The target is histone deacetylase complex subunit SAP18 from Streptophytina.

Target sequence: MNRPTITVDREKTCPLLLRVFTKHGGHHSVDDFEVRGKEPKDEVQIYTWRDATLRELTDLVKEVSPTARKRDAILSFAFVYPDRRGRNVMRPVGKTASFARRPDENKTLAELSFQTGDFLDVAIYA

Starting minibinder sequence: EEEEEEEEEEEEESFPFIYPNIKVQIRSTRKYLYYIFQPKGSDKKIILAGRRPKDRPKFDKEELIKLFEKQLKMIMEHDEEFKKLMEAAQ

In silico complex, binder last:
């Protein structure tokens, strides 16, 4: 189902929880998310809105990741969620650069079809 | 006729405040407004993210703290685990 483009009034709209897991040099394995409560420990919890872009998320990750602040760093974003059989899958949704502009960095969580409960895995290549 | 004062937004501004027993770091840039904290009892940092409306570039500490409190209240009303965490951190 396509989501309409809407403007979010961030002062009046309750933000959603985005559980973000970062890793230098590659994405986590989907198996790392298999057991509830035993997800990777490199988690940061970000309360944000459906209009958040990959660029905004990149800048937030840079607040907690020195590796992401490196001038040539590239961030790869993927959603982790269960398929119809209950097995976790990882869906790549885009890449950004720490300091440079890239195509698709302005795509929003809504446009990328983020669903409540999805994990956001961020591979950081520097 | 009226003298316009341009409100200067420093590129990166960061200052702390206390909410009741939690130190909250405010980061305010030209593009973003967000709050970083780690309640007692959590081993994870929490970021409340925001985006400044383009038509509201004003920096006012009291207004930023009130916005944090409003966002926090909304989250606590919708996220029981967050509510329990914040109440335990009092």
């Amino acid at each position: 189902m396509n989501r309409p483009t809407i403007t979010v009034d961030r002062e009046k709209t309750c933000p959603l929880l985005l559980r973000v897991f970062t890793k230098h040099g590659g994405h986590h394995s989907v198996d790392d998310f298999e057991v509830r409560g035993k997800e990777p420990k490199d988690e940061v919890q970000i309360y944000t809105w459906r209009d958040a872009t990959l660029r905004e998320l990149t800048d937030l990750v840079k607040e907690v990741s020195p590796t992401a602040r490196k001038r040539d760093a590239i961030l790869s974003f993927a959603f982790v969620y269960p398929d119809r059989r209950g097995r976790n899958v990882m869906r790549p949704v885009g890449k950004t650069a720490s300091f440079a502009r890239r195509p698709d960095e302005n795509k929003t969580l809504a446009e990328l079809s983020f669903q409540t409960g999805d994990f956001l895995d961020v591979a950081i290549y520097a | 006729e009226e003298e316009e004062e341009e409100e200067e937004e420093e590129e990166e501004e960061s200052f702390p405040f206390i909410y009741p027993n939690i130190k909250v770091q405010i980061r305010s840039t030209r593009k973003y407004l967000y709050y970083i904290f780690q309640p007692k009892g959590s081993d994870k940092k929490i970021i409340l993210a925001g985006r400044r409306p383009k038509d509201r570039p004003k920096f006012d500490k009291e207004e930023l703290i009130k916005l944090f409190e409003k966002q926090l209240k909304m989250i606590m009303e919708h996220d029981e685990e967050f509510k329990k965490l914040m109440e335990a951190a009092q």

All structures and changes in binding described here are computed predictions rather than measurements.

The first variant combines R27→K, I47→F and L48→F. In the starting binder, R27 forms a salt bridge with target E63. On the fourth strand, I47 lies against target V44, I46 and L60 while pairing its backbone with target Q45 and Y47, and L48 rests on target Y47. With these substitutions, the binder likely ranks far below the starting design. K27 keeps the salt bridge and F47 extends to target E63 and V64, but F48 only grazes target Y47, and binder K45 loses its backbone bond to target Q45. The bulkier rings may disturb the paired strands, although no single substitution can be blamed.

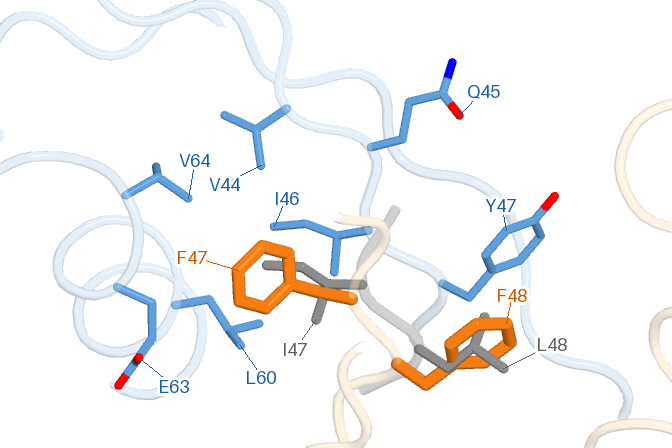
I47→F and L48→F near target V44 to Y47, L60, E63 and V64, with old side chains in gray, new ones in orange and target residues in blue. In every panel, a dashed line is a polar contact in that particular model; some don't hold up in repeat predictions, and the text doesn't count them.

The starting design remains the incumbent, and I47→T alone changes the side chain facing target V44, I46 and L60. Given this substitution, the model would expect greatly diminished binding. Threonine preserves the backbone pairing but loses the side-chain contacts. It is probably too short and polar to cover this hydrophobic patch.

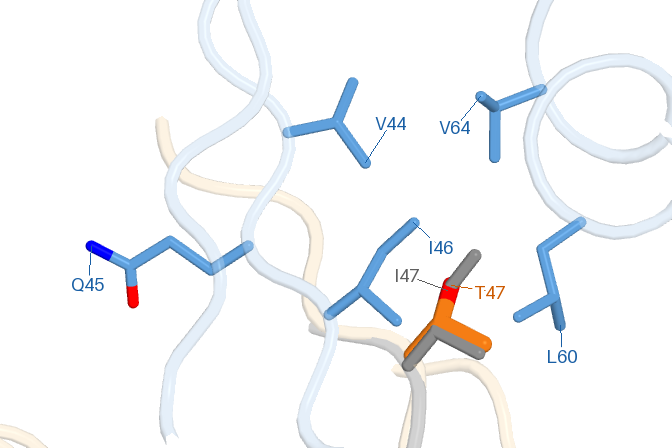
I47→T with target V44, Q45, I46, L60 and V64.

Next, I47→R is combined with Y32→G and F82→G. Binder Y32 lies against target E56 and hydrogen-bonds to target D59, while F82, in the second helix, leans on target Y47. The likely effect is that binding gets neither stronger nor weaker, and the incumbent stays. R47 keeps the strand pairing and touches target I46 and V64, so its long aliphatic stem may partly stand in for isoleucine. G32 leaves the interface, G82 makes a backbone hydrogen bond to target Y47, and binder K31 and F37 gain contacts with target D59 and Y47, respectively. Gains and losses may cancel.

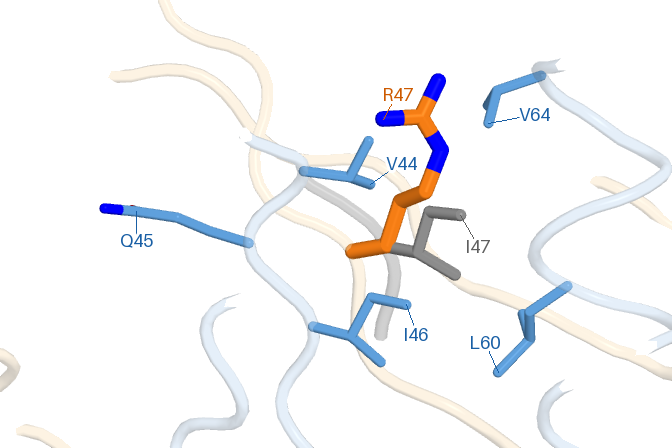
I47→R with target V44, Q45, I46, L60 and V64.

E6→I replaces a glutamate in the binder's acidic N-terminal loop that has no lasting contact with the target. In comparison to the incumbent, this variant shows a predicted gain in affinity and takes its place. I6 has no persistent contact in this model either, so the contacts leave the gain unexplained.

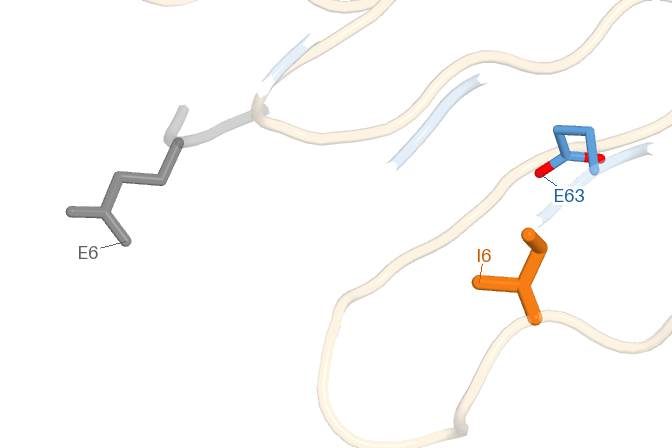
E6→I with target E63, the old binder superposed on the new pose.

M74→Y alters a residue in the binder's first helix that touches target C14. The predicted effect on binding is detrimental, and the substitution is dropped. Tyrosine contacts target T13 and C14 and hydrogen-bonds to the C14 backbone. These added contacts do not account for the loss, though a rigid ring may fit this loop less comfortably than flexible methionine.

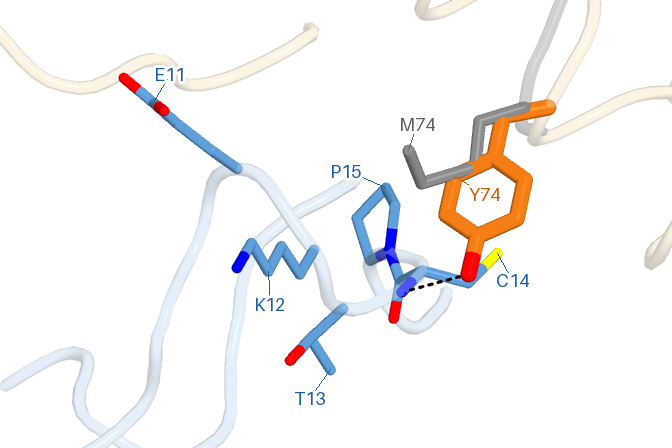
M74→Y beside the target loop from E11 to P15.

Y32→R, A49→Y and R51→E are introduced together. In the incumbent, Y32 contacts target E56 and D59, A49 touches target T48 and pairs with the backbone of target Y47, and R51 forms a salt bridge with target E11. With these substitutions, the binder likely ranks above the incumbent, and all three are carried forward. R32 forms a salt bridge with target D59. Y49 gives up the backbone pairing but spreads across target T48, W49, E56 and L60, hydrogen-bonding to T48 and E56, while E51 leaves the interface. A positive charge beside the acidic target helix and fuller coverage of the adjoining surface could both help, but their shares cannot be separated.

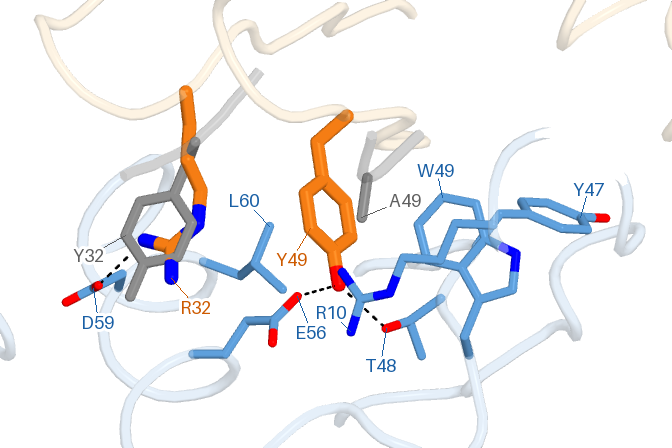
A49→Y and Y32→R with target R10, Y47, T48, W49, E56, D59 and L60.

E5→L changes an N-terminal residue that only brushes target F99 and A100. Given this substitution, the model would expect unaltered binding, and the incumbent is retained. Leucine sits just as loosely, so it probably buries little of its hydrophobic surface.

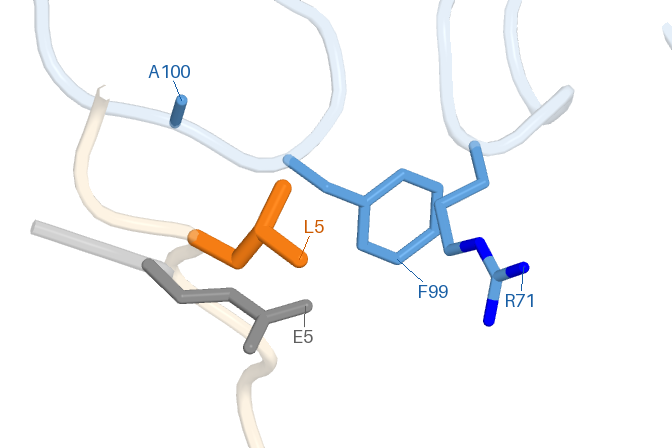
E5→L with target R71, F99 and A100.

K45→N falls just before the binder's fourth strand, where K45 bonds backbone to backbone with target Q45. The likely effect is that binding gets weaker, so lysine is kept. The backbone bond survives, and the only contact lost is a distant one between binder E8 and target F99. Losing a positive charge near target E43 might matter, but the contacts offer no clear cause.

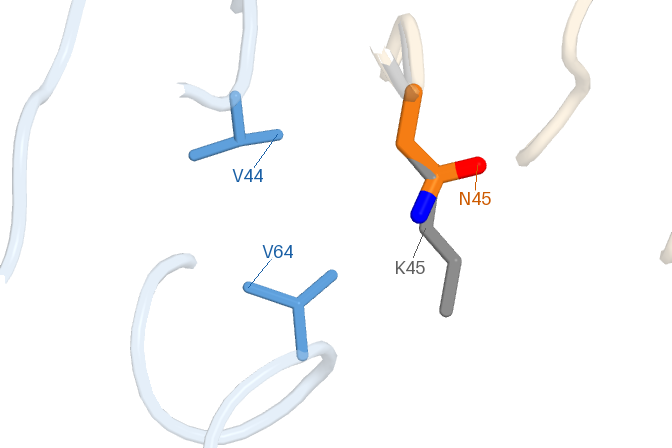
K45→N with target V44 and V64.

I75→A shortens a side chain in the binder's first helix that contacts target P15 and Y47. In comparison to the incumbent, the variant shows a large predicted loss of affinity and is set aside. Alanine still touches target Y47 but no longer reaches P15, probably leaving a gap in the hydrophobic packing between the two rings.

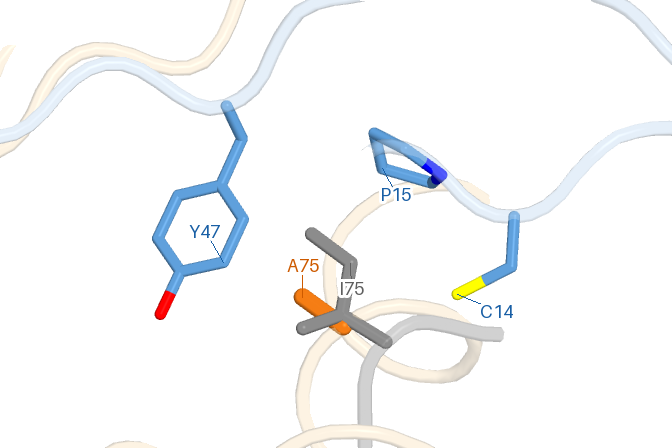
I75→A with target C14, P15 and Y47.

F82→L replaces the binder ring that rests on target Y47. The predicted effect on binding is strongly detrimental, and F82 stays. Leucine still touches that tyrosine, but binder Y49 loses its hydrogen bonds to target T48 and E56, and other contacts shift. Since glycine at position 82 is tolerated in an earlier combination, a strict need for a ring is doubtful. Leucine may instead change how the binder settles on the target.

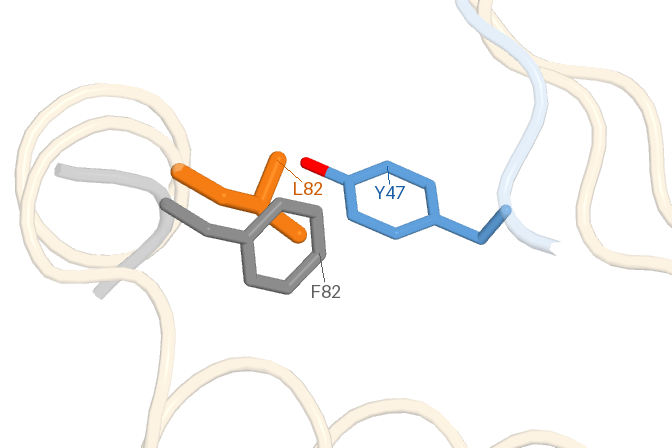
F82→L with target Y47.

R56→K exchanges basic residues in a binder loop that, in the incumbent, makes no sustained target contact. With this substitution, the binder likely ranks alongside the incumbent, which is kept. Lysine also stays clear of the target and preserves the charge, consistent with a neutral change.

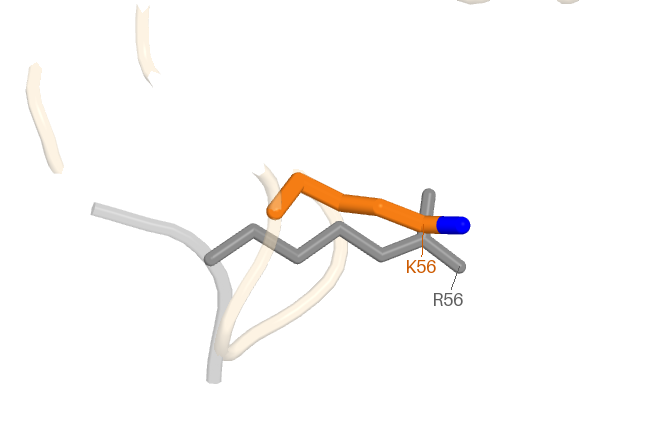
R56→K, with no target residue near enough to draw.

Another variant combines E3→Q, I6→M and Y49→F. Binder E3 skims target A100. In the current incumbent, I6 nestles among target R55, F99, A100 and R101 and pairs with the F99 backbone, while Y49 hydrogen-bonds to target T48 and E56. Given these substitutions, the model would expect diminished binding, and none is adopted. Neither Q3 nor M6 holds on to the target. F49 lacks the hydroxyl for those hydrogen bonds, but keeps the packing, adds target I46 and pairs with the backbone of target Y47. Release of the N-terminus or loss of the hydroxyl could contribute, though neither is isolated.

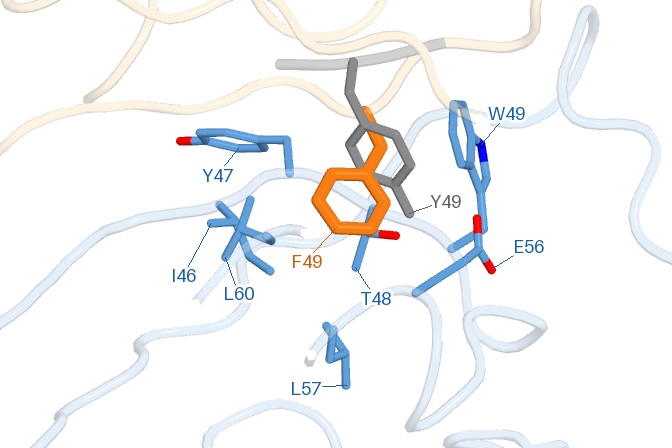
Y49→F with target I46 to W49, E56, L57 and L60.

E5→L and K45→N return together with H78→S. Binder E5 sits loosely by target F99 and A100, K45 pairs with target Q45, and H78, in the first helix, lies against target C14. The likely effect is that binding gets much weaker, leaving the incumbent in place. L5 and N45 keep their predecessors' contacts, whereas S78 hardly reaches target C14. Individually, E5→L is predicted to be neutral and K45→N less costly than this, so reduced coverage of C14 plausibly adds to the loss.

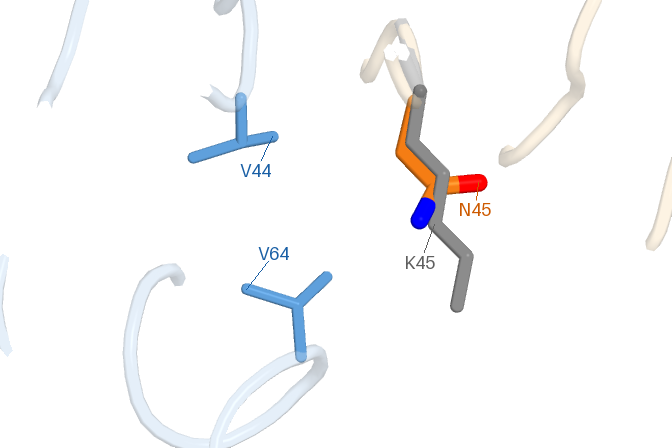
K45→N with target V44 and V64.

E12→L lies on the binder's first strand, where the glutamate does not engage the target. In comparison to the incumbent, the variant shows no predicted change in affinity and is not retained. Leucine likewise finds no partner, and a salt bridge that appears between binder K44 and target E43 brings no evident benefit.

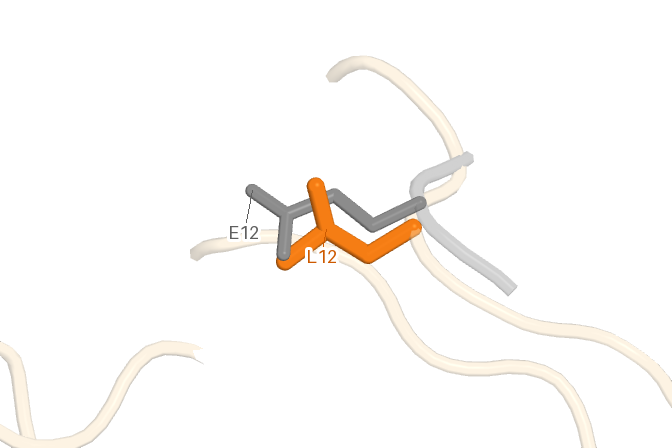
E12→L, with no target residue near enough to draw.

Y49→K removes the binder ring that covers target T48, W49, E56 and L60. The predicted effect on binding is neutral, and tyrosine is kept. Lysine still lies along target T48, W49 and E56 and restores backbone pairing with target Y47, although it approaches the like charge of target R10. Its long chain and the backbone bond may compensate, suggesting that neither the ring nor its hydroxyl is essential.

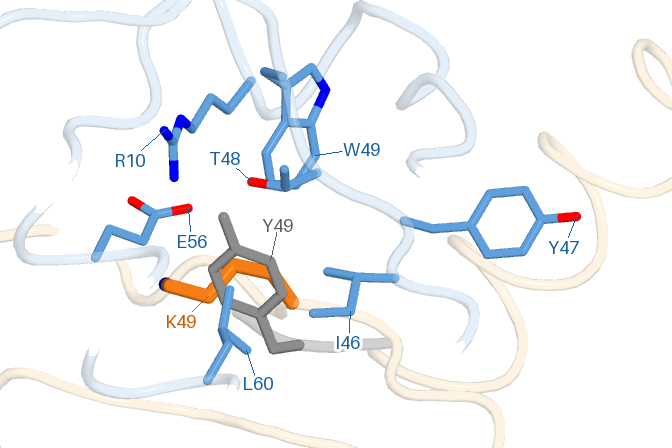
Y49→K with target R10, I46 to W49, E56 and L60.

E5→W, R32→N and H78→W are tested together. Binder E5 is at the fringe of target F99 and A100, R32 forms the salt bridge with target D59, and H78 touches target C14. With these substitutions, the binder likely ranks far below the incumbent, and all are discarded. W5 reaches target R71 and F99, and W78 contacts target C14, L16, L17 and Y47 while hydrogen-bonding to the P15 backbone. N32, however, loses its hold on the target. The missing salt bridge or strain from the large rings may outweigh the new contacts.

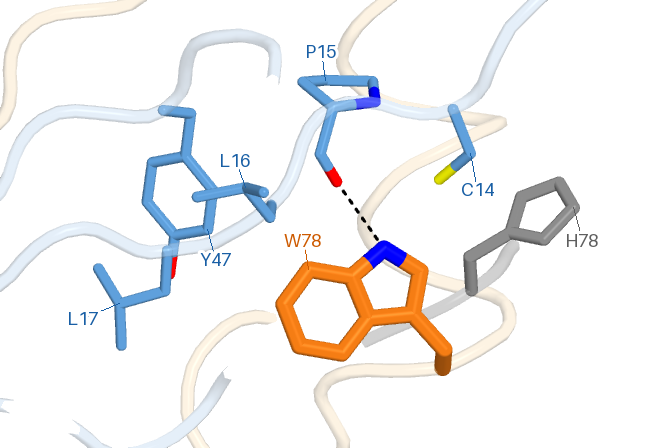
H78→W with target C14 to L17 and Y47.

Y34→L changes a residue on the binder's third strand that lies across target L60 and E63. Given this substitution, the model would expect diminished binding, so Y34 remains. Leucine touches the same residues, and binder E8 loses contact with target F99. The broad tyrosine ring may cover this helix face better, though the contacts alone do not establish that.

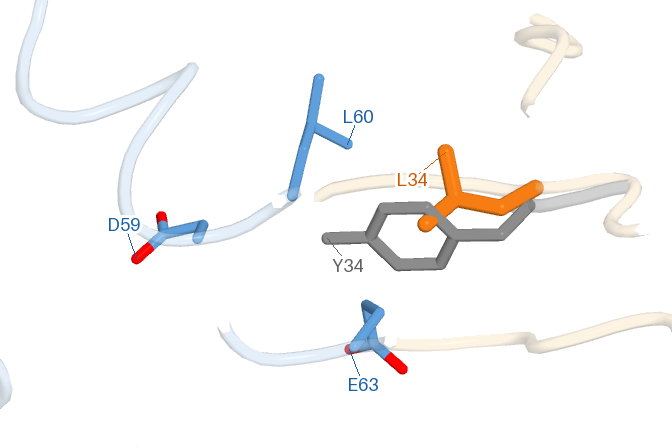
Y34→L with target D59, L60 and E63.

I6→E, Y49→H and E62→D are then combined. Binder I6 holds the target loop around F99, Y49 spans target T48, W49, E56 and L60, and E62, in the first helix, is away from the interface. The likely effect is that binding gets neither stronger nor weaker, and the incumbent stands. E6 lets go of the target and D62 makes no contact. H49 retains tyrosine's packing partners and the hydrogen bond to target T48, while binder Q71 gains contacts with target P15 and W49. These may offset the released N-terminus, or I6 may matter less in this background.

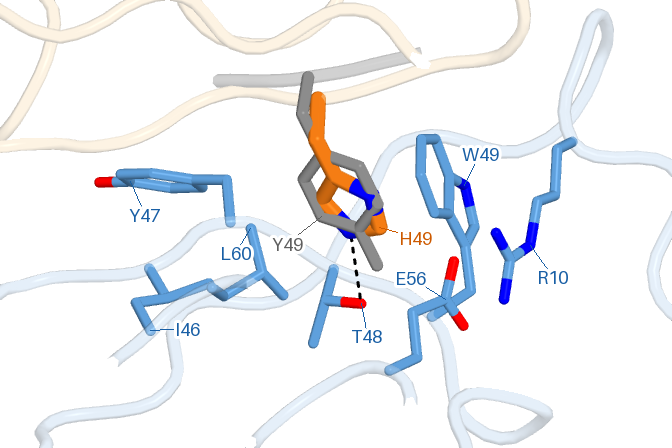
Y49→H with target R10, I46 to W49, E56 and L60.

The best design overall carries E6→I, Y32→R, A49→Y and R51→E. It is predicted to bind better than the starting design, and its interface is modelled with confidence.

Final sequence: EEEEEIEEEEEEESFPFIYPNIKVQIRSTRKRLYYIFQPKGSDKKIILYGERPKDRPKFDKEELIKLFEKQLKMIMEHDEEFKKLMEAAQ

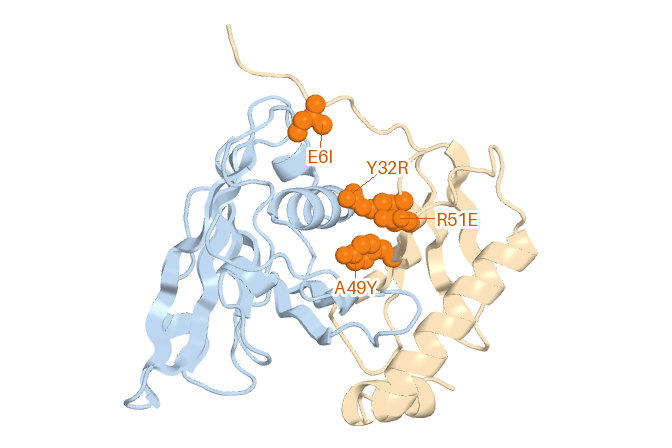
The final complex, with the target in pale blue, the binder in pale orange and side chains that differ from the start as orange spheres.

For this target, the predictions favor a binder that pairs its backbone with target Q45 and Y47 and packs closely on both sides of that strand. Binder position 47 suits isoleucine, or possibly another side chain with enough aliphatic length to reach target I46 and V64, and lysine is preferred to asparagine at 45. Around target C14, P15 and Y47, the models favor M74, I75 and F82, with H78 supported only by combined variants and D79 supplying an untested hydrogen bond to target Y47.

Along the target helix, Y34 covers L60 and E63, while binder R27 and R32 complement the acidic E63 and D59, although neither salt bridge is tested in isolation. Position 49 accepts tyrosine, lysine and, in combination, histidine, all of which can lie along target T48, W49 and E56. Isoleucine at 6 is favored, with some doubt about its role, and the single substitutions at 5, 12 and 56 make little predicted difference. The predictions argue against threonine at 47, alanine at 75, leucine at 34 or 82 and tyrosine at 74. They also advise caution with larger rings at 47, 48 and 78, since extra contacts need not mean stronger predicted binding.